User: The target is a bacterial methylated-DNA--[protein]-cysteine S-methyltransferase: MEQTGKRAAHGPEEFYEEVYSIVRQIPPGKVLTYGAIARMMGRPRHARLVGRALWGTPSGRGIPCHRVVNSRGGTAPGWDGQRNLLENEGVPFHRNGRVVLERCLWQPDGEPPDE

The starting nanobody, numbered sequentially along its chain, is: QVQLQESGGGLVQPGGSLRLSCAASGRTSGTLDTSWFRQAPGKEREFVATALGRDGSTFYADSVQGRFTVSRDNAKNTVYLQMNSLKPEDTAVYYCAILILTRGLRAITYWGQGTQVTVSS

A model of the two together, with the target as the first chain:
């Protein structure tokens, strides 16, 4: 049974909230990939679980899920409005409908701790 | 680095109120999201509330919606959790946390040490 798509009283709430916290920080005009978010969380093999967390986002939480794309710059299947949201923020697209990742992939600038 | 310190916990009767504080020091930005979590004995840590730094929006777990309010004082680098209508099931150690995204594409969570809230007759 998958743990990440549930709102159980224990377990997956912390994972969802971490995904939401990362996605909320993506600036307008920038994107991250599902895989990059999973890597940021220290869970590099859990990109699908990141996608499930974002797909299940409660309405009205203000999470800019449109700023997350797949590793090739593809928008979410079945979400016709995602491209328009990104274009309104100045995100460039290739002719094939994929985001131009090299121009809009977000590079966070926070200082790492002493390690 | 970043240090977080919670305060304001204590013993309170059901129906009572407490106000928790989360003071941040070190290299912080007033624009960072601050979240509250809680952990009761023998249970996993669970989400309580978030205050966004960017626009001041707030979000709550279903179990506390309508009873708890989170707010921010940027001048003091402090986030507050006002807890009203407290119930025994709110008994837990309460933690604040911030998540920093770094240049190496790493998410690092800083946790406070926690403050105990006990709701009992």
């Amino acid at each position: 049974m998958e743990q990440t798509g549930k709102r159980a009283a224990h377990g997956p709430e912390e994972f969802y909230e971490e995904v939401y916290s990362i996605v909320r920080q993506i600036p307008p005009g920038k994107v991250l990939t599902y895989g990059a978010i999973a890597r940021m969380m220290g869970r590099p093999r859990h990109a699908r679980l990141v996608g499930r967390a974002l797909w299940g986002t409660p309405s009205g939480r203000g999470i800019p899920c449109h700023r997350v794309v797949n590793s090739r710059g593809g928008t979410a299947p079945g979400w016709d409005g995602q491209r328009n949201l990104l274009e309104n923020e100045g995100v460039p697209f290739h002719r094939n409908g994929r985001v131009v990742l090299e121009r809009c992939l977000w590079q966070p600038d926070g200082e790492p701790p002493d390690e | 680095q970043v240090q977080l310190q919670e305060s304001g916990g204590g013993l309170v009767q059901p129906g009572g109120s407490l106000r928790l504080s989360c003071a941040a020091s070190g290299r912080t930005s007033g624009t960072l999201d601050t979240s509250w979590f809680r952990q009761a004995p023998g249970k996993e840590r669970e989400f309580v509330a978030t205050a966004l730094g960017r626009d001041g929006s707030t979000f709550y777990a279903d179990s506390v919606q309508g009873r708890f309010t989170v707010s921010r004082d940027n001048a003091k680098n402090t986030v507050y959790l006002q807890m009203n209508s407290l119930k025994p099931e709110d008994t837990a150690v309460y933690y604040c946390a911030i998540l920093i995204l770094t240049r190496g594409l790493r998410a690092i969570t800083y946790w406070g040490q926690g403050t105990q809230v006990t709701v009992s007759s």

Where does it sit?

Advisor: It covers the target's helical stretch from Glu14 to Gln25, plus Met40, Met41 and loops bearing Arg61, Trp106 and Pro108. All structures and binding effects here are computed, not measured in a laboratory.

User: What happens with binder arginine 27 to lysine, aspartate 33 to threonine and leucine 101 to arginine?

Advisor: This design is inferior by the score, and its placement is uncertain. Arg27 and Asp33 in CDR1 originally just graze the target, while CDR3's Leu101 rests against target Ile22, Gln25, Trp106 and Pro108. Charge may suit that largely nonpolar patch poorly, though the substitutions cannot be separated.

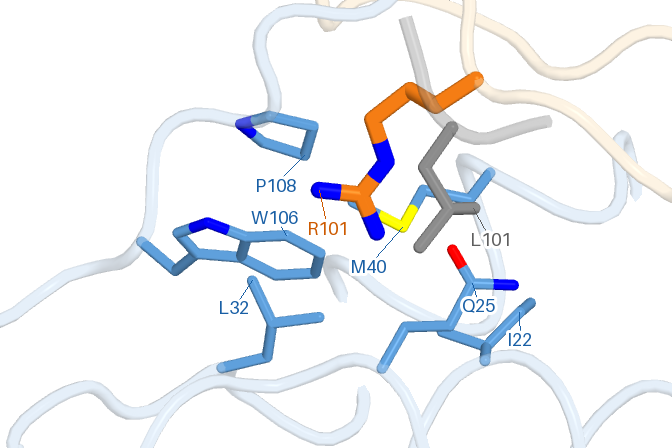
Leucine 101 to arginine, overlaid on the earlier pose near target Ile22, Trp106 and Pro108, with the old side chain gray, the new orange and the target blue. Dashes in these pictures mark polar contacts in a single prediction; a bond that most other predictions lack is treated as absent in the text.

User: And aspartate 33 to tyrosine, arginine 54 to glutamine and leucine 99 to aspartate?

Advisor: The modelled interaction gets much weaker, with no reliable pose. In the starting design, CDR2's Arg54 hydrogen-bonds to the target's Gln25 backbone, and CDR3's Leu99 lies against target Glu18 and Ile22. Aspartate could repel Glu18, but any of the three may contribute.

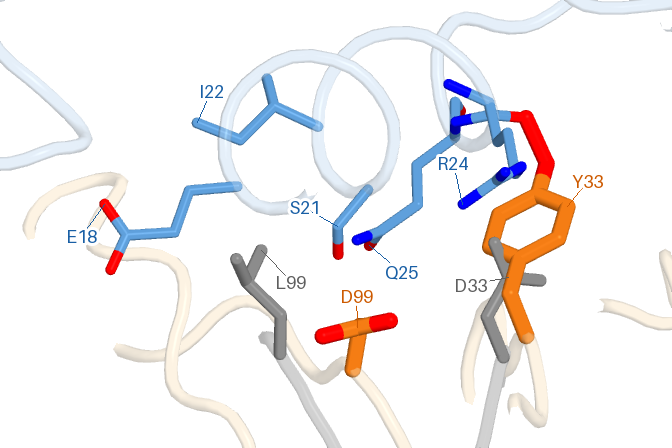
Aspartate 33 to tyrosine and leucine 99 to aspartate, near target Glu18, Ile22 and Arg24.

User: What about leucine 101 to tyrosine alone?

Advisor: By the score it is far inferior, and no dependable pose emerges. The ring may be too bulky for leucine's place between target Ile22, Trp106 and Pro108.

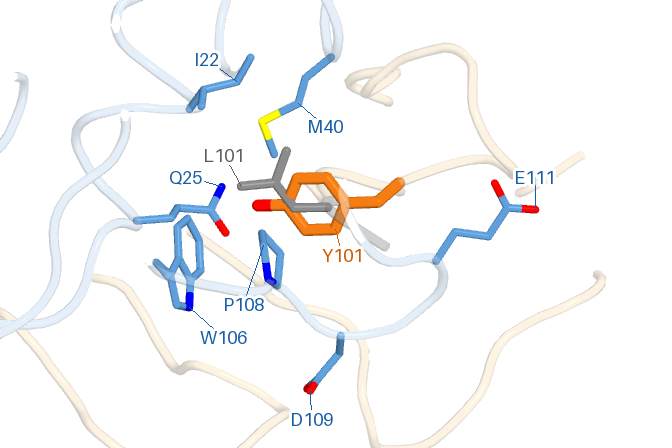
Leucine 101 to tyrosine, near target Ile22, Trp106 and Pro108.

User: Aspartate 33 to asparagine, leucine 101 to asparagine and arginine 103 to serine?

Advisor: The modelled interaction weakens, leaving the pose unresolved. CDR3's Arg103 originally makes backbone hydrogen bonds with target Pro108 and Gly110. Serine could keep those, so losing Leu101's nonpolar surface or Asp33's charge may matter, though neither is isolated.

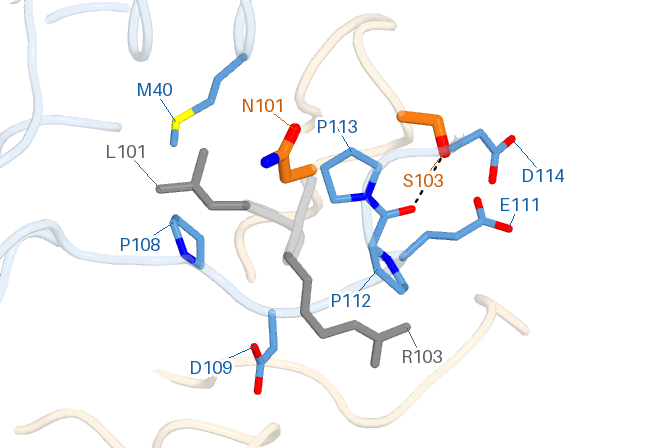
Leucine 101 to asparagine and arginine 103 to serine, near target Pro108 and Asp109.

User: How does isoleucine 108 to phenylalanine fare?

Advisor: It is about level by the score. Either side chain at this CDR3 position leans on target Pro113, so the ring appears to add little.

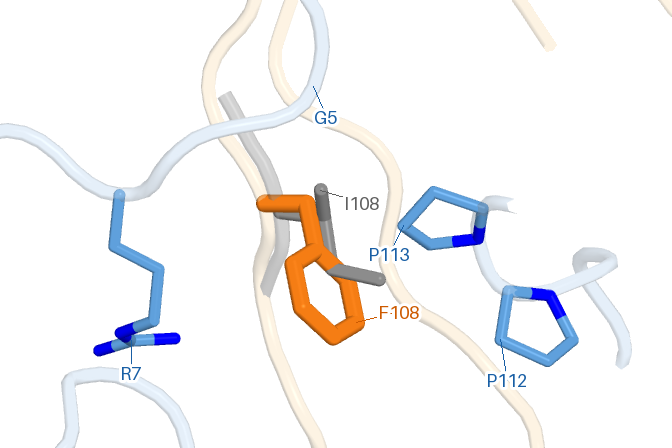
Isoleucine 108 to phenylalanine, near target Pro112 and Pro113.

User: And phenylalanine 59 to valine?

Advisor: The modelled interaction is essentially unchanged. Valine keeps this CDR2 position against target Arg61, although binder Thr102 loses touch with target Gly110. The starting design remains the current lead.

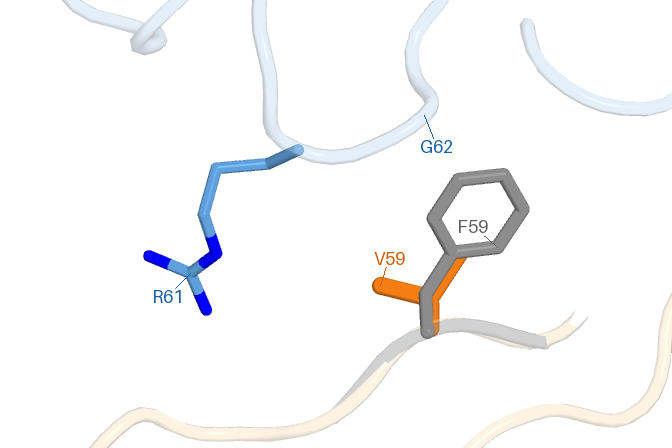
Phenylalanine 59 to valine near target Arg61 and Gly62, with the old binder overlaid on the new pose.

User: Leucine 99 to histidine?

Advisor: That design is inferior by the score and cannot be placed confidently. A rigid, polar ring probably replaces leucine poorly against target Glu18 and Ile22.

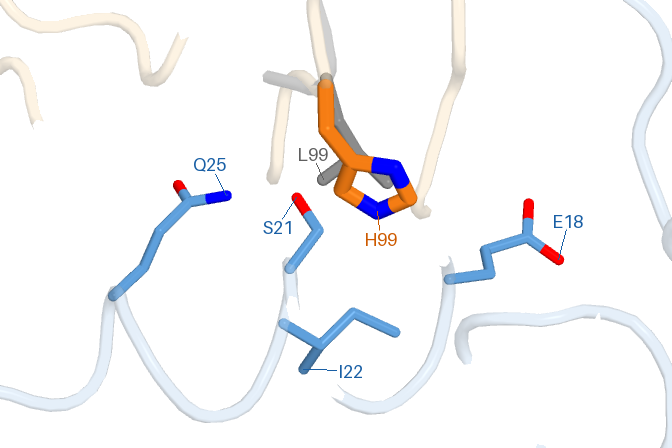
Leucine 99 to histidine, near target Glu18, Ile22 and Gln25.

User: What does alanine 107 to phenylalanine do?

Advisor: The modelled interaction gets stronger, making this the current lead. The CDR3 ring keeps alanine's contacts with target Ile22 and Met40, including the backbone hydrogen bond to Met40, and also reaches Trp106, plausibly filling nonpolar space. The pose shifts: binder Asp33 gains a hydrogen bond to target Gln25, while binder Leu101 leaves Ile22.

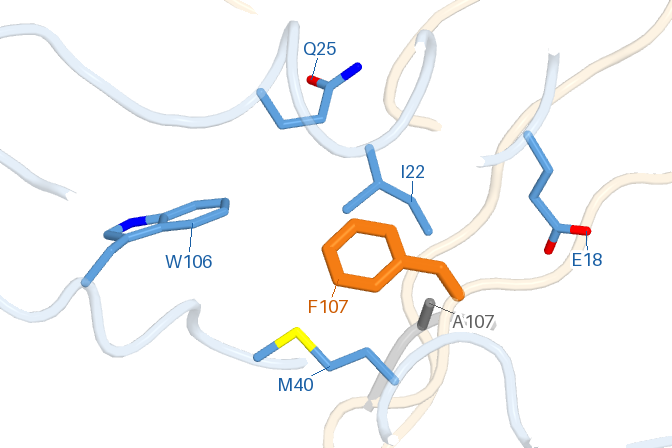
Alanine 107 to phenylalanine, near target Ile22, Met40 and Trp106.

User: Arginine 54 to glutamine, on that lead?

Advisor: The score rates it inferior. In the lead, Arg54 hydrogen-bonds to the target's Arg24 backbone, despite the like charge of target Arg67 nearby. Glutamine holds no lasting contact, and the pose moves, pulling binder Thr50 off Arg24. Those losses may together explain the decline.

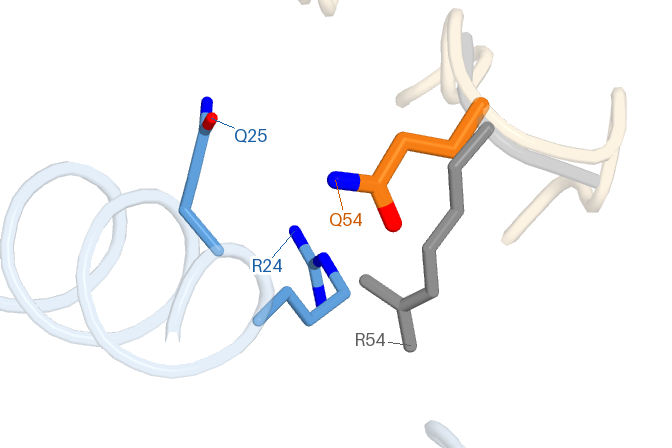
Arginine 54 to glutamine near target Arg24 and Gln25, with the old binder overlaid on the new pose.

User: And aspartate 33 to glutamate?

Advisor: This design is far superior by the score and becomes the current lead. Glutamate retains aspartate's salt bridge with target Arg24 and hydrogen bond to Gln25, and now touches and hydrogen-bonds to Ser21. The extra carbon seems to bring this whole polar cluster within reach. Binder Thr109 also gains hydrogen bonds to target Glu18.

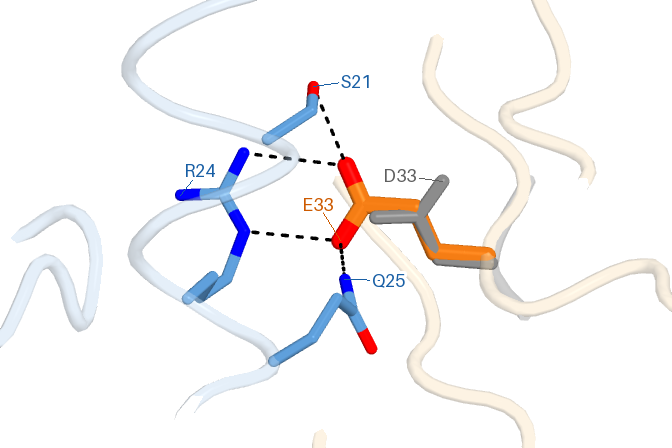
Aspartate 33 to glutamate, near target Ser21, Arg24 and Gln25.

User: Threonine 102 to serine?

Advisor: There is no appreciable change in the modelled interaction, so the lead stays. This CDR3 threonine only brushes target Gly110 and Glu111, and serine has no persistent partner, suggesting a peripheral position.

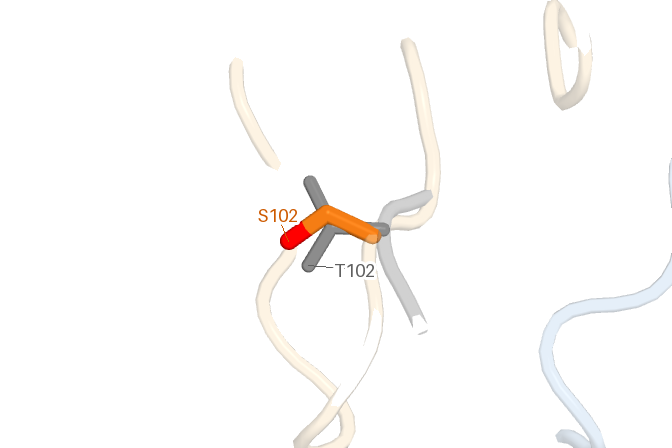
Threonine 102 to serine, with no target residue close enough to draw.

User: What about glutamate 33 to phenylalanine?

Advisor: The modelled interaction becomes much weaker, without a trustworthy pose. Phenylalanine can supply neither the salt bridge to target Arg24 nor the hydrogen bonds to Ser21 and Gln25, which likely explains the drop.

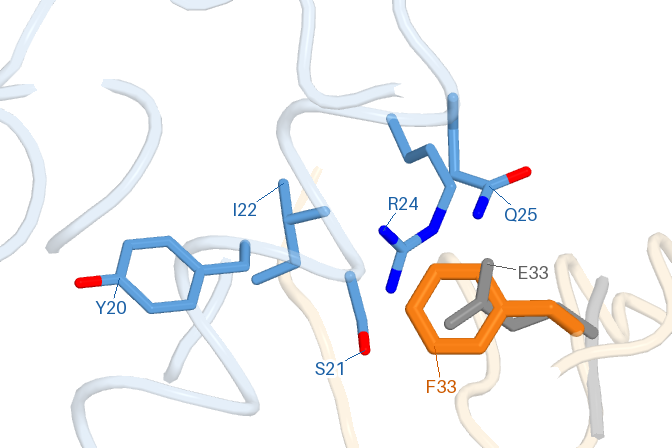
Glutamate 33 to phenylalanine, overlaid on the earlier pose near target Ser21, Arg24 and Gln25.

User: Glycine 30 to arginine, threonine 102 to serine and threonine 109 to leucine?

Advisor: Together they are superior by the score, and all three pass into the current lead. CDR3's Leu109 trades threonine's hydrogen bonds to target Glu18 for packing against Glu17 and Glu18, whose carbon stems can accept a nonpolar partner. CDR1's Arg30 only skims target Asp109, and Ser102 stays clear. As the pose shifts, binder Phe107 gains target Pro108 and binder Trp111 gains Glu17. Serine alone is neutral, but neither other substitution can be credited individually.

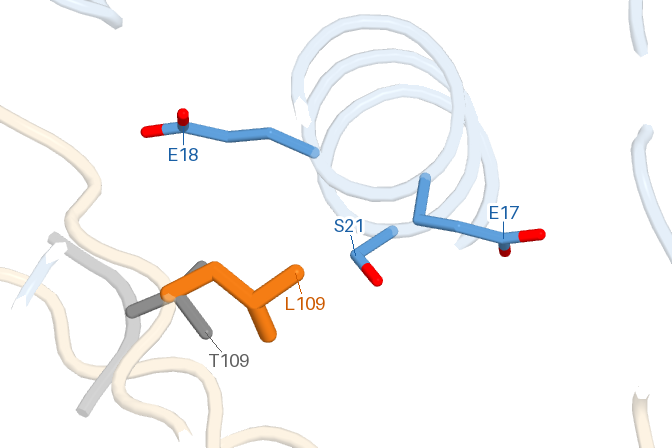
Threonine 109 to leucine, near target Glu17, Glu18 and Ser21.

User: Arginine 106 to alanine, phenylalanine 107 to aspartate and isoleucine 108 to histidine?

Advisor: A large weakening of the modelled interaction follows, and CDR3 sits differently. Where Arg106 lies on target Met41 and Gly42, Ala106 instead takes over Phe107's Ile22 contact and Met40 backbone bond. Asp107 and His108 meet target Arg7. Removing the ring from its nonpolar pocket is a plausible cause, though it is not isolated.

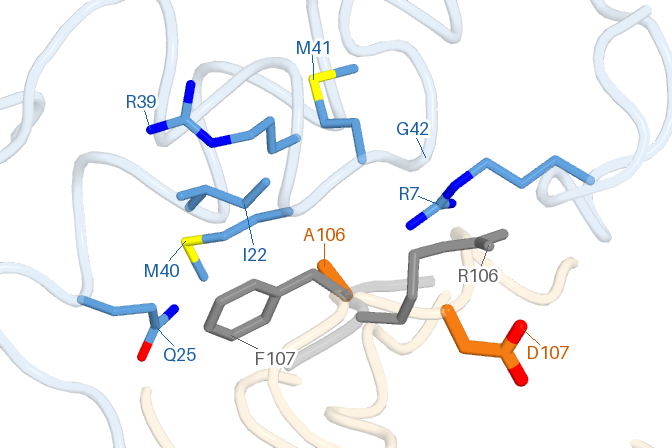
Phenylalanine 107 to aspartate and arginine 106 to alanine, near target Arg7, Ile22 and Met40.

User: Arginine 54 to aspartate, leucine 101 to methionine and tyrosine 110 to methionine?

Advisor: The score puts this roughly even with the current lead, which stays. Asp54 loses the bond to the target's Arg24 backbone, and CDR3's Met110 loses a faint touch on target Arg7. Met101 meets target Pro112, whereas Leu101 by now only grazes Pro108 and Asp109. Removing repulsion with target Arg67 might offset the losses, but the contacts do not settle why this is neutral when glutamine at 54 is inferior.

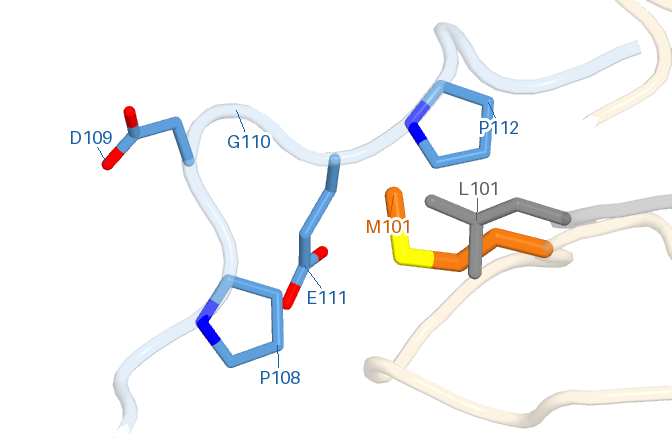
Leucine 101 to methionine, near target Pro108, Asp109 and Pro112.

User: And phenylalanine 59 to serine?

Advisor: It is far inferior by the score, with no well-defined pose. The lead's Phe59 covers target Arg61 and Gly62. Since valine is tolerated in the starting design, serine may simply be too small and polar.

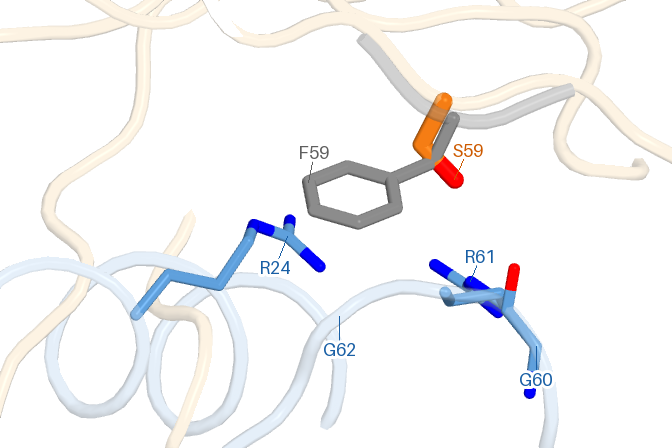
Phenylalanine 59 to serine, overlaid on the earlier pose near target Arg61 and Gly62.

User: Which design is best overall?

Advisor: It carries glycine 30 to arginine, aspartate 33 to glutamate, threonine 102 to serine, alanine 107 to phenylalanine and threonine 109 to leucine. It is far superior to the start by the score, with a confidently predicted interface.

Its sequence is: QVQLQESGGGLVQPGGSLRLSCAASGRTSRTLETSWFRQAPGKEREFVATALGRDGSTFYADSVQGRFTVSRDNAKNTVYLQMNSLKPEDTAVYYCAILILSRGLRFILYWGQGTQVTVSS

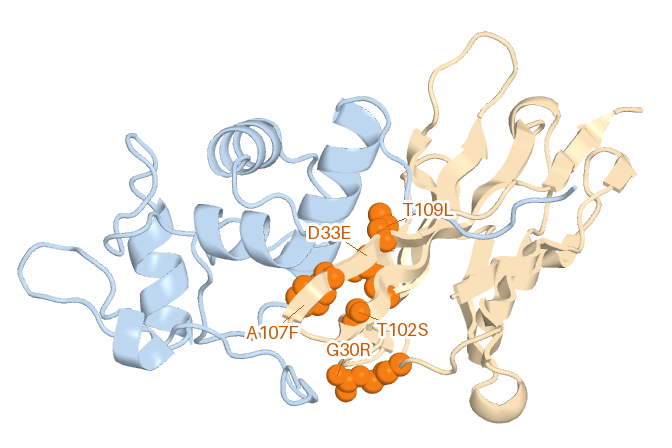
The final complex, with the target pale blue, the binder pale orange and the substituted side chains as orange spheres.

User: What does this target want from a binder?

Advisor: The predictions favor glutamate at binder position 33, facing target Ser21, Arg24 and Gln25, and phenylalanine at 107, against target Ile22, Met40, Trp106 and Pro108. Around these, they favor leucine at 99 and a nonpolar side chain at 59. Leucine at 109 and methionine at 101 are acceptable, though seen only in combinations. Arginine at 54 is preferred to glutamine but appears not to be indispensable, while 102 and 108 tolerate conservative substitutions.

They disfavor phenylalanine at 33, histidine at 99, tyrosine at 101 and serine at 59. Combined substitutions also caution, less firmly, against aspartate at 99 or 107 and polar or charged side chains at 101.